# A nanobody against a bacterial DUF1493 family protein

The chemical problem at this site is that greasy and polar groups sit side by side. The target, a bacterial DUF1493 family protein, presents aromatic and aliphatic side chains on loops, among acidic residues and exposed backbone. A nanobody has to cover the former while leaving the latter with water or a hydrogen-bonding partner.

Every structure and outcome here comes from computational prediction, with nothing measured in an assay.

Target: MDIDATVHGLIEKHFWKMDNDTSLSDGDHVVLPEDMNSFLNDYSESLNVYIESFNFRRYFPNTGIWVLPNAILPEYLKTDHHKPEPLTVQMFIESAKAGRWLYD

Starting nanobody: DVQLQASGGGSVQAGGSLRLSCVASQNIFSTNPVGWYRQVPGSQRERVALIYKEDAYYAGSVEGRFTISRDNAKNSIYLQMNNLKPEDSAVYYCRAQGSLNYWGQGTQVTVSS

Modelled complex:
Amino acid sequence: MDIDATVHGLIEKHFWKMDNDTSLSDGDHVVLPEDMNSFLNDYSESLNVYIESFNFRRYFPNTGIWVLPNAILPEYLKTDHHKPEPLTVQMFIESAKAGRWLYD
Amino acid sequence: DVQLQASGGGSVQAGGSLRLSCVASQNIFSTNPVGWYRQVPGSQRERVALIYKEDAYYAGSVEGRFTISRDNAKNSIYLQMNNLKPEDSAVYYCRAQGSLNYWGQGTQVTVSS
């Protein structure tokens, strides 16, 4: 199995053609969270990658439109205040080679 | 804020054609990935077509029947839908990278057999 080619095939399937150093979470190629969830499922299944440690909100923080302060909202509604961390195609390639998500 | 308006939906018999339009309030389509999505009530939105740079991407279920295009001078994208089938019935949305997670109002497409 050519891991690099398989990851790029999945990227094109769910998004569009990207280079290894392209980030999906910031910059010019930010993807939709809904498409990222579909990609992650396909990626884990197709490449047999254990993604239990993948932290979605680290890369796709809630930007919220709630008028209420975070202190009184349930956790799933809270606005995140951190910037998205970079999430590159290369990170998916390296994790697939390892059989598990490497960036926790 | 960038606003997106999808239009051109309607009712048509199976085998017919429709052309959807999406107009942006600002010039965001020339440099950003832009796409059409659809949603049947009770299901998640699914991507139908996307255009980025010189490449177009299609869902397998619509390939060969639908064509996405872009007119940068009019800040618009289009979806030409040919040989429509009842399973194409859905609310269609346009979305561009660089717009703030705003789906806007969709346009209903209804294909009767």
């Amino acid at each position: 199995m050519d891991i690099d080619a398989t990851v790029h095939g999945l990227i094109e399937k769910h998004f569009w053609k990207m280079d290894n150093d392209t980030s999906l979470s910031d910059g010019d190629h930010v993807v939709l969270p809904e498409d990222m969830n579909s990609f992650l499922n396909d990626y884990s299944e197709s490449l047999n990658v254990y993604i239990e440690s993948f932290n979605f909100r680290r890369y796709f923080p809630n930007t919220g439109i709630w008028v209420l302060p975070n202190a009184i909202l349930p956790e799933y509604l809270k606005t995140d205040h951190h910037k998205p961390e970079p999430l590159t195609v290369q990170m998916f390639i390296e994790s697939a080679k390892a059989g598990r998500w490497l960036y926790d | 804020d960038v606003q997106l308006q999808a239009s051109g939906g309607g009712s048509v018999q199976a085998g017919g054609s429709l052309r959807l339009s999406c107009v942006a309030s600002q010039n965001i389509f020339s440099t950003n990935p832009v796409g059409w999505y659809r949603q049947v009530p009770g299901s998640q939105r699914e991507r139908v077509a996307l255009i980025y740079k010189e490449d177009a991407y299609y869902a397998g279920s619509v390939e060969g029947r639908f064509t996405i295009s872009r007119d940068n001078a009019k800040n618009s994208i289009y979806l030409q839908m040919n040989n429509l089938k009842p399973e194409d019935s859905a609310v269609y949305y346009c979305r561009a990278q660089g717009s703030l997670n705003y789906w806007g109002q969709g346009t209903q497409v209804t294909v009767s057999s």

Numbering runs sequentially along each chain, without an antibody scheme. At the start, the binder's Pro33 (CDR1) and Leu50, Tyr52 and Tyr57 (CDR2) surround target Trp16. Its CDR3 residue Arg95 and framework residues Tyr37 and Trp103 lie against target Leu32. Binder Tyr37 also hydrogen-bonds to target Asp35, and binder Arg47 to the backbone of target His14 and Phe15.

Each round makes substitutions in the reference, the best design so far, and is compared with it.

## CDR3 and the surface around target Leu32

Round 1 is Tyr57→Phe + Arg95→Lys, and the modelled complex seems more loosely bound. In the reference, Tyr57 lies against target Trp16 and hydrogen-bonds to the Lys17 backbone, while Arg95 rests on target Leu32. Phenylalanine lacks the hydroxyl and lysine the flat guanidinium group. Either loss could matter, but they come together, and no dependable pose emerges.

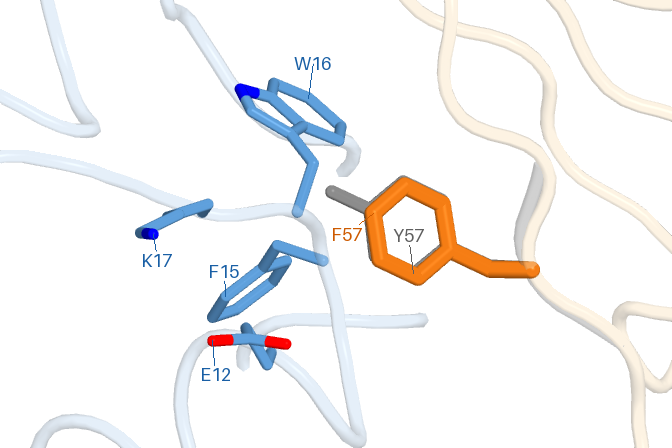
Tyr57→Phe near target Phe15, Trp16 and Lys17, with the variant laid onto the earlier pose, the old side chain gray, the new one orange and target residues blue. Here and below, any dashes link polar atoms that lie close in one sampled model; the discussion ignores those that don't recur across predictions.

Round 2 puts Gln97→Trp in CDR3, and the binder is predicted to bind less readily. Glutamine only grazes target Val30, Val31 and Leu32, a patch that might seem to invite a hydrophobic group. Tryptophan yields no reliable placement, perhaps because its double ring is too bulky for the loop as it stands.

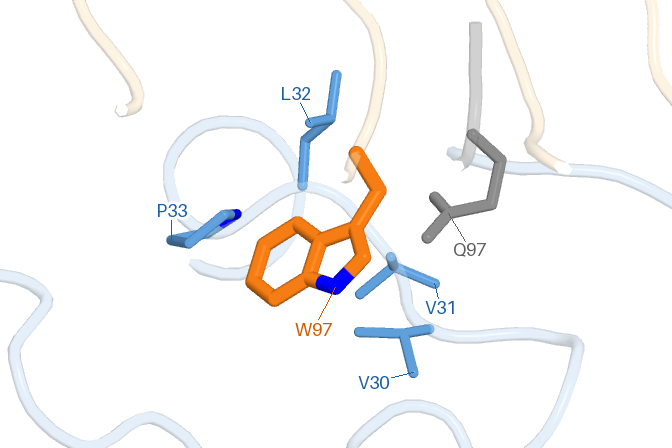
Gln97→Trp beside target Val30, Val31, Leu32 and Pro33.

In round 3, the binder bearing Gly98→Ala is predicted to stick far better than the reference. Neither residue makes steady contact with the target. Elsewhere, binder Asn32 and Pro33 gain packing against target His29, and Arg47 gains a hydrogen bond to the target's Glu12 backbone. Alanine permits fewer backbone conformations than glycine, so I suspect it steadies CDR3. This design becomes the reference.

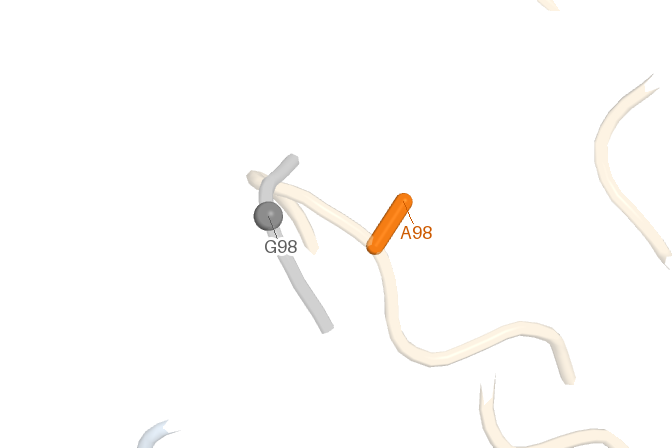
Gly98→Ala, with no target residue close enough to be drawn.

## CDR1, CDR2 and the surroundings of target Trp16

In round 4, Leu50→Met makes predicted binding much weaker. Leucine sits against target Trp16, whereas the methionine variant finds no convincing pose. Both are hydrophobic, which points to shape: a longer, more flexible chain may fit poorly beside the indole ring.

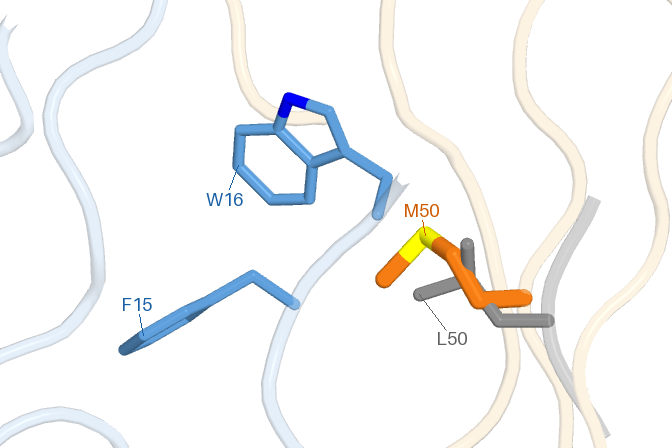
Leu50→Met next to target Phe15 and Trp16.

With Tyr57→His in round 5, the modelled complex seems far more loosely bound. Tyrosine now lies along target Glu12, Trp16 and Lys17, still hydrogen-bonding to the Lys17 backbone. The histidine variant cannot be placed reliably. Its smaller, more polar ring probably cannot both cover that surface and reach the backbone.

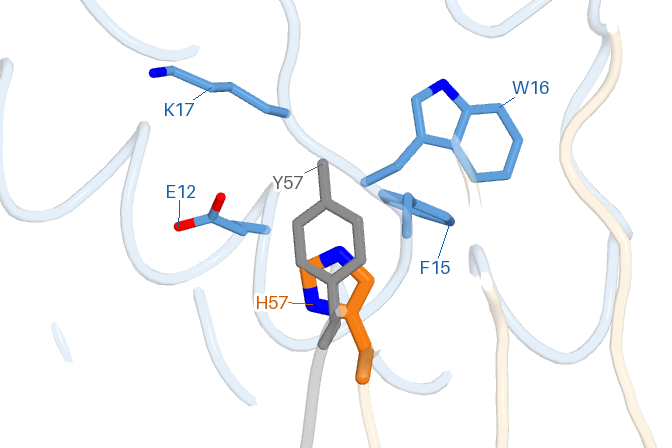
Tyr57→His among target Glu12, Phe15, Trp16 and Lys17.

Round 6 tries Tyr52→His, and the binder is expected to bind less readily. Tyrosine touches both Trp16 and His29 of the target; histidine keeps Trp16 but loses His29. The shorter side chain appears unable to bridge these two parts of the site.

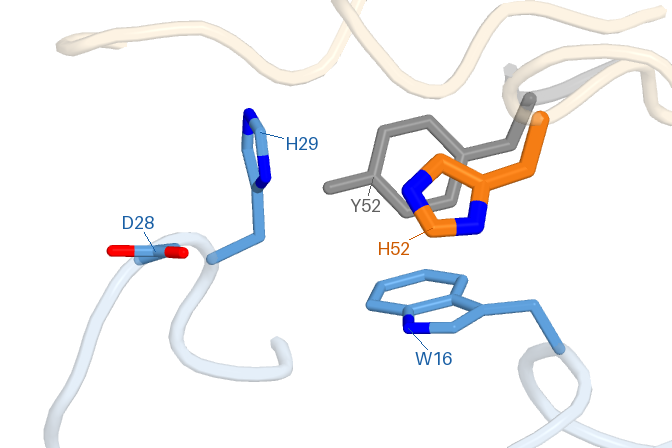
Tyr52→His with target Trp16, Asp28 and His29.

In round 7, the binder carrying Lys53→Arg in CDR2 is predicted to hold on less well. Lysine forms a salt bridge with target Asp28, while arginine merely brushes Asp28 and His29. Binder Asn32 and Pro33 also lose their packing on His29. The charge is unchanged, so the geometry of the charged group seems to matter.

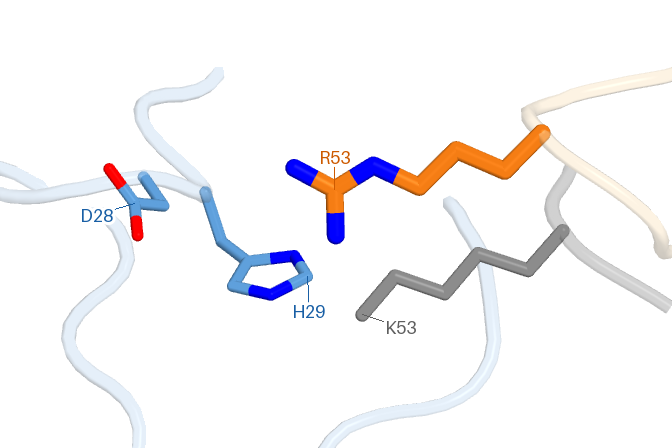
Lys53→Arg near target Asp28 and His29.

In round 8, Tyr52→Trp + Tyr57→Pro greatly weakens predicted binding. Both tyrosines flank target Trp16, and without them no dependable pose appears. Tryptophan adds bulk toward target His29, while proline constrains the binder's backbone and cannot reproduce the hydrogen bond to target Lys17. The blame cannot be divided between them.

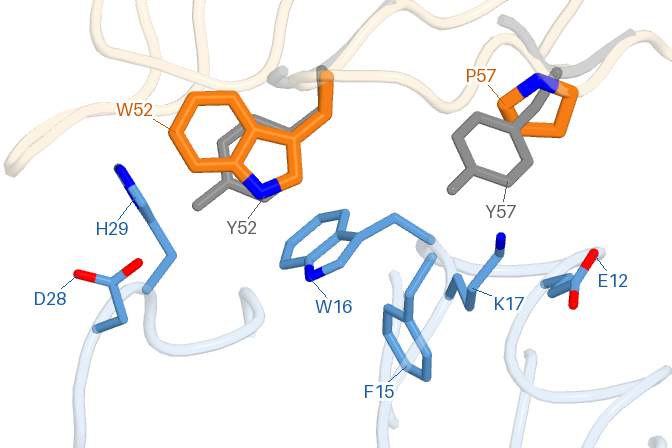
Tyr52→Trp + Tyr57→Pro laid onto the earlier pose, with target Glu12, Trp16, Lys17, Asp28 and His29.

With Pro33→Ile in round 9, the computed complex seems much less tightly bound. The binder's proline nestles against target Trp16 and His29, and the isoleucine variant has no settled placement. Proline's compact ring may both fit this space and hold CDR1 in shape, neither of which hydrophobicity alone would guarantee.

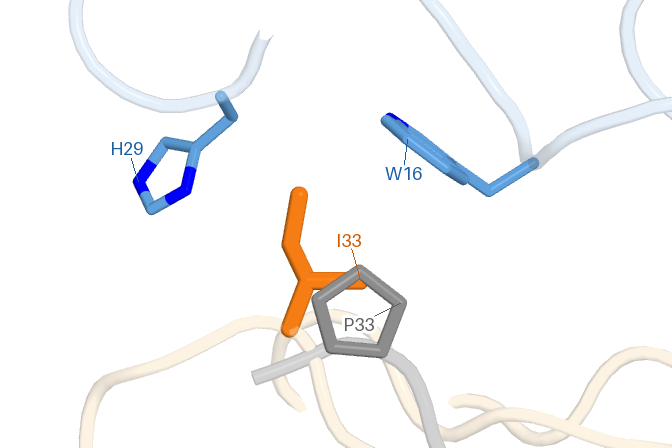
Binder Pro33→Ile beside target Trp16 and His29.

Round 10 places Asp55→Leu in CDR2, and the binder is predicted to bind far less readily. Aspartate only skims target Lys17, and leucine makes no steady contact. So faint a contact hardly explains so large an effect; aspartate may instead support the CDR2 turn.

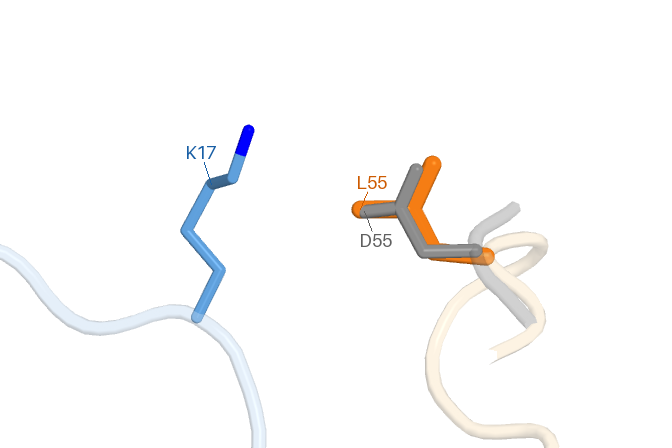
Asp55→Leu near target Lys17.

In round 11, the binder bearing Tyr52→Gly + Tyr57→Arg is expected to stick far worse. Glycine removes the ring spanning target Trp16 and His29, and arginine puts a flexible cation where tyrosine lay against target Lys17. No trustworthy pose results. The pair cannot be separated, but again the aromatic surface around Trp16 seems hard to replace.

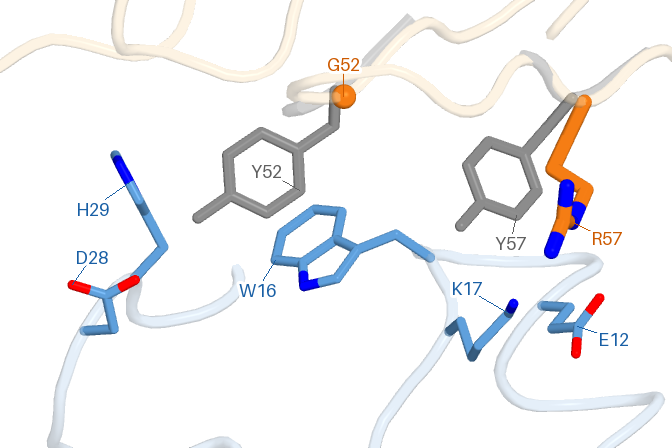
Tyr52→Gly + Tyr57→Arg laid onto the earlier pose, with target Glu12, Trp16, Lys17, Asp28 and His29.

In round 12, Asp55→Glu makes computed binding far weaker. Aspartate's light touch on target Lys17 gives way to a complex that cannot be placed reliably. Glutamate keeps the charge yet suffers as leucine does, suggesting that aspartate's short, polar shape matters, perhaps within the binder's own loop.

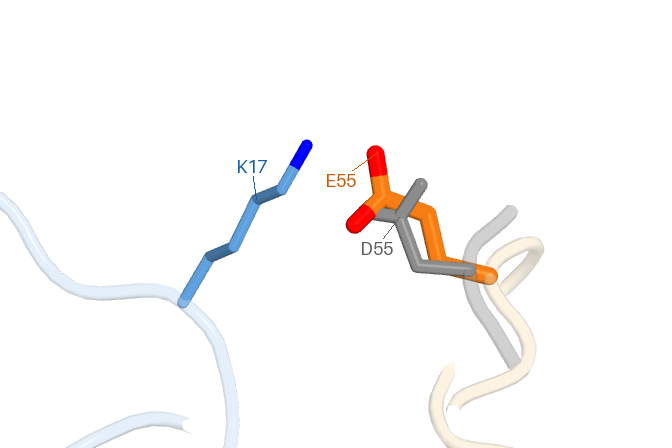
Asp55→Glu near target Lys17.

## The stretch from target Asp28 to Leu32 and its border with Trp16

With Leu50→Ala + Gln97→Ile in round 13, the predicted complex seems more loosely bound. Alanine only grazes target Phe15 and Trp16, where leucine sat against Trp16. Gln97, which in this reference touches target Trp16 and Leu32 and hydrogen-bonds to the Val30 backbone, gives way to an isoleucine against Trp16 and His29.

The pose shifts. Binder Gln44 and Arg45 pick up target Glu34, the arginine through a salt bridge, and Arg45 also meets Leu32. However, binder Asn32 leaves target His29, and Arg95 loses a salt bridge it had been making to target Asp35. Either substitution could drive this rearrangement.

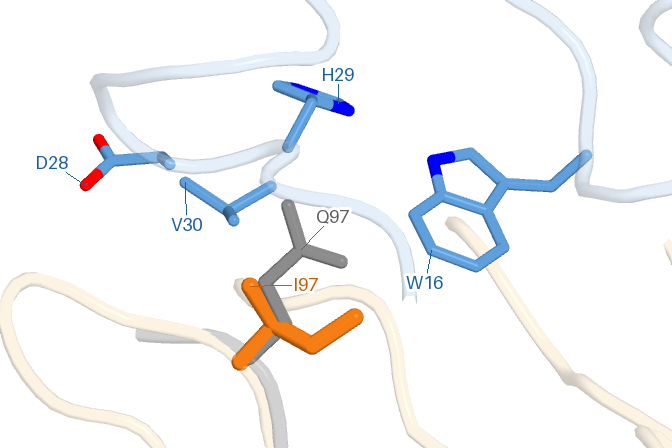
Gln97→Ile with target Trp16, Asp28, His29 and Val30, the old binder laid onto the new pose.

Round 14 tries Gln97→Phe, and the binder is predicted to bind more readily. Phenylalanine keeps glutamine's contacts with target Trp16 and Leu32 and adds Val31. The hydrogen bond to target Val30 goes, and the residue's own backbone bonds to target His29. Binder Tyr52 loses its packing on His29, and Arg95 its salt bridge to Asp35.

A single flat ring seems to fill this hydrophobic space well enough to outweigh those losses. Tryptophan may be too large, although it was tried only with Gly98. Phe97 joins Ala98 in the reference.

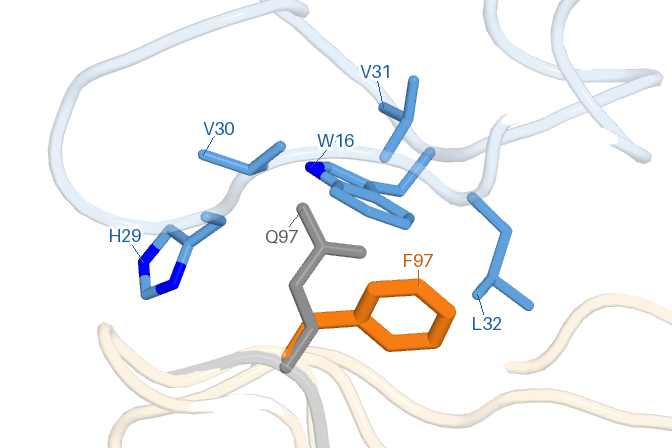
Gln97→Phe among target Trp16, His29, Val30, Val31 and Leu32, the old binder laid onto the new pose.

In round 15, the binder bearing Ala56→Ile + Arg95→Leu is predicted to stick better. Position 56 in CDR2 makes no steady target contact either way, and Leu95 only brushes target Leu32, on which arginine rested. The gains are further along CDR3: Ala98 and Ser99 form backbone-to-backbone hydrogen bonds with target Val30 and Asp28 respectively, and Asn101 bonds to the Val30 backbone. This round alone cannot assign the credit, and both substitutions are carried forward.

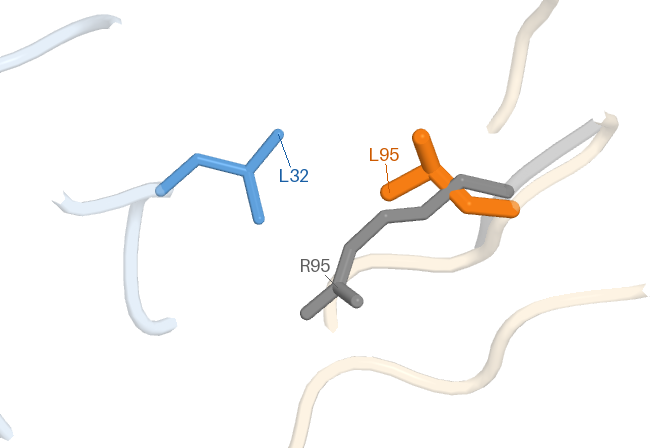
Arg95→Leu beside target Leu32.

In round 16, the reversal Leu95→Arg makes predicted binding weaker. Arginine regains its packing on target Leu32, but binder Ala98 and Asn101 lose their hydrogen bonds to target Val30, and Asn101 comes away from Leu32. Since Ile56 stays, this isolates a benefit from leucine. A long cation at the base of CDR3 probably keeps the loop from lying along the target's backbone.

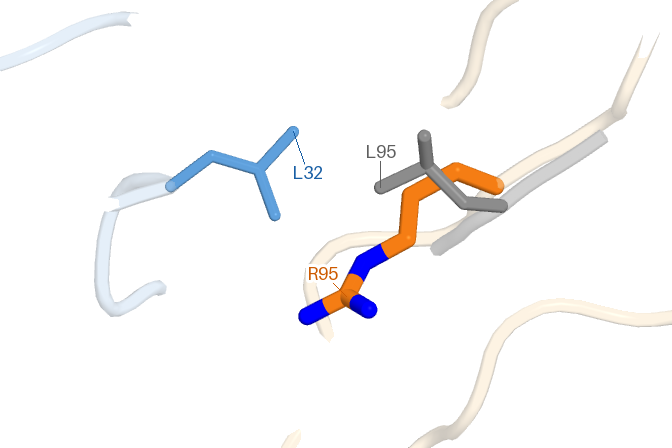
Leu95→Arg beside target Leu32.

With Ser99→Arg in round 17, the modelled complex seems about as tightly bound. Arginine preserves serine's backbone hydrogen bond to target Asp28 and adds packing and a salt bridge with the same residue. The cost of ordering and partly desolvating a flexible, charged side chain may cancel that gain. The reference keeps serine.

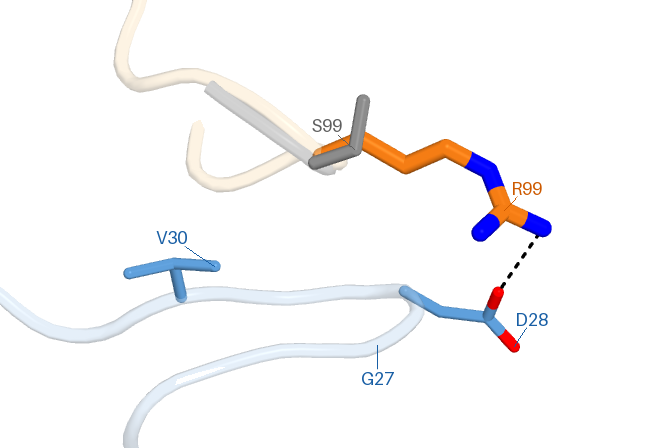
Ser99→Arg near target Gly27, Asp28 and Val30.

Round 18 tries Leu50→Val, and the binder is predicted to bind much as before. Valine only just reaches target Trp16, which leucine packs against, and binder Arg47 trades a backbone hydrogen bond at target Lys13 for one at His14. A slightly smaller branched residue seems easier to accommodate than the longer methionine. Leucine stays.

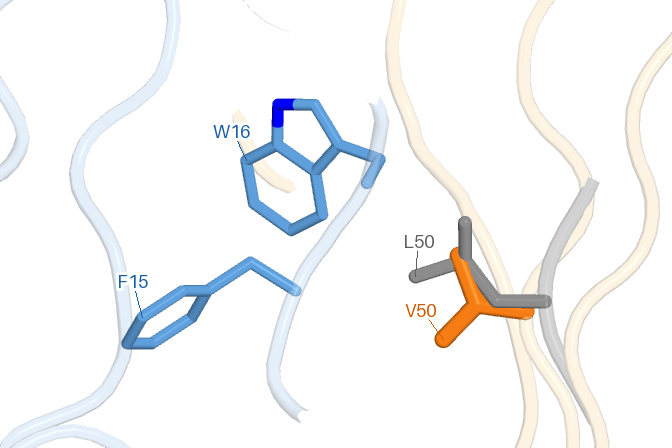
Leu50→Val next to target Phe15 and Trp16.

## The assembled interface

The best design is that of round 15, carrying Ala56→Ile + Arg95→Leu + Gln97→Phe + Gly98→Ala. It is predicted to bind far better than the starting nanobody, and its interface is modelled with confidence.

Final nanobody: DVQLQASGGGSVQAGGSLRLSCVASQNIFSTNPVGWYRQVPGSQRERVALIYKEDIYYAGSVEGRFTISRDNAKNSIYLQMNNLKPEDSAVYYCLAFASLNYWGQGTQVTVSS

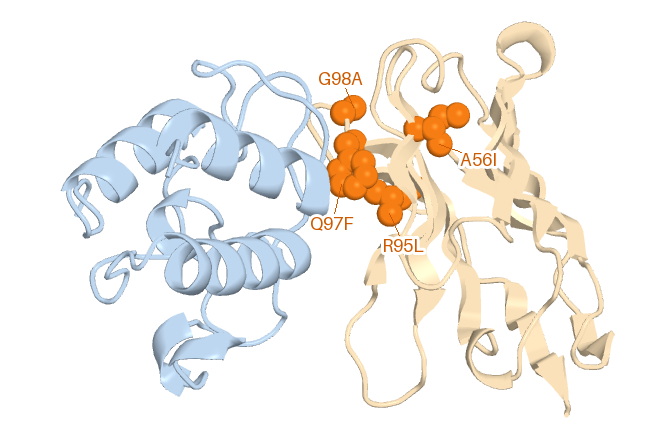
The whole final complex, with the target pale blue, the binder pale orange and the side chains that differ from the start as orange spheres.

## What this target wants from a binder

The predictions favor a close-fitting enclosure for target Trp16: proline at binder position 33, leucine or valine at 50, and tyrosines at 52 and 57. The tyrosines also do polar work, hydrogen-bonding to target His29 and the Lys17 backbone respectively, and binder Asn32 helps hold His29. Nearby, lysine is preferred at 53 and aspartate at 55.

In CDR3, they favor phenylalanine at 97 to link target Trp16 with Val31 and Leu32, alanine over glycine at 98, and leucine over arginine at 95. Together these appear to let the loop pair with the target's backbone at Asp28 and Val30. Position 99 accepts serine or arginine, and the contribution of Ile56 remains unresolved.

The framework completes the modelled interface, though these residues were never varied. Binder Tyr37 and Trp103 cover target Leu32, Tyr37 hydrogen-bonds to Asp35, Arg45 pairs with Glu34, and Arg47 holds the backbone of Lys13 and Phe15.

The predictions argue against replacing either tyrosine or the proline around target Trp16, against methionine at binder position 50, and probably against tryptophan at 97. They also disfavor swaps that keep the charge but change the shape at 53 and 55. An extra salt bridge at the edge brings no computed advantage here; what the predictions reward is well-fitted side chains and a CDR3 that can lie along the target's backbone.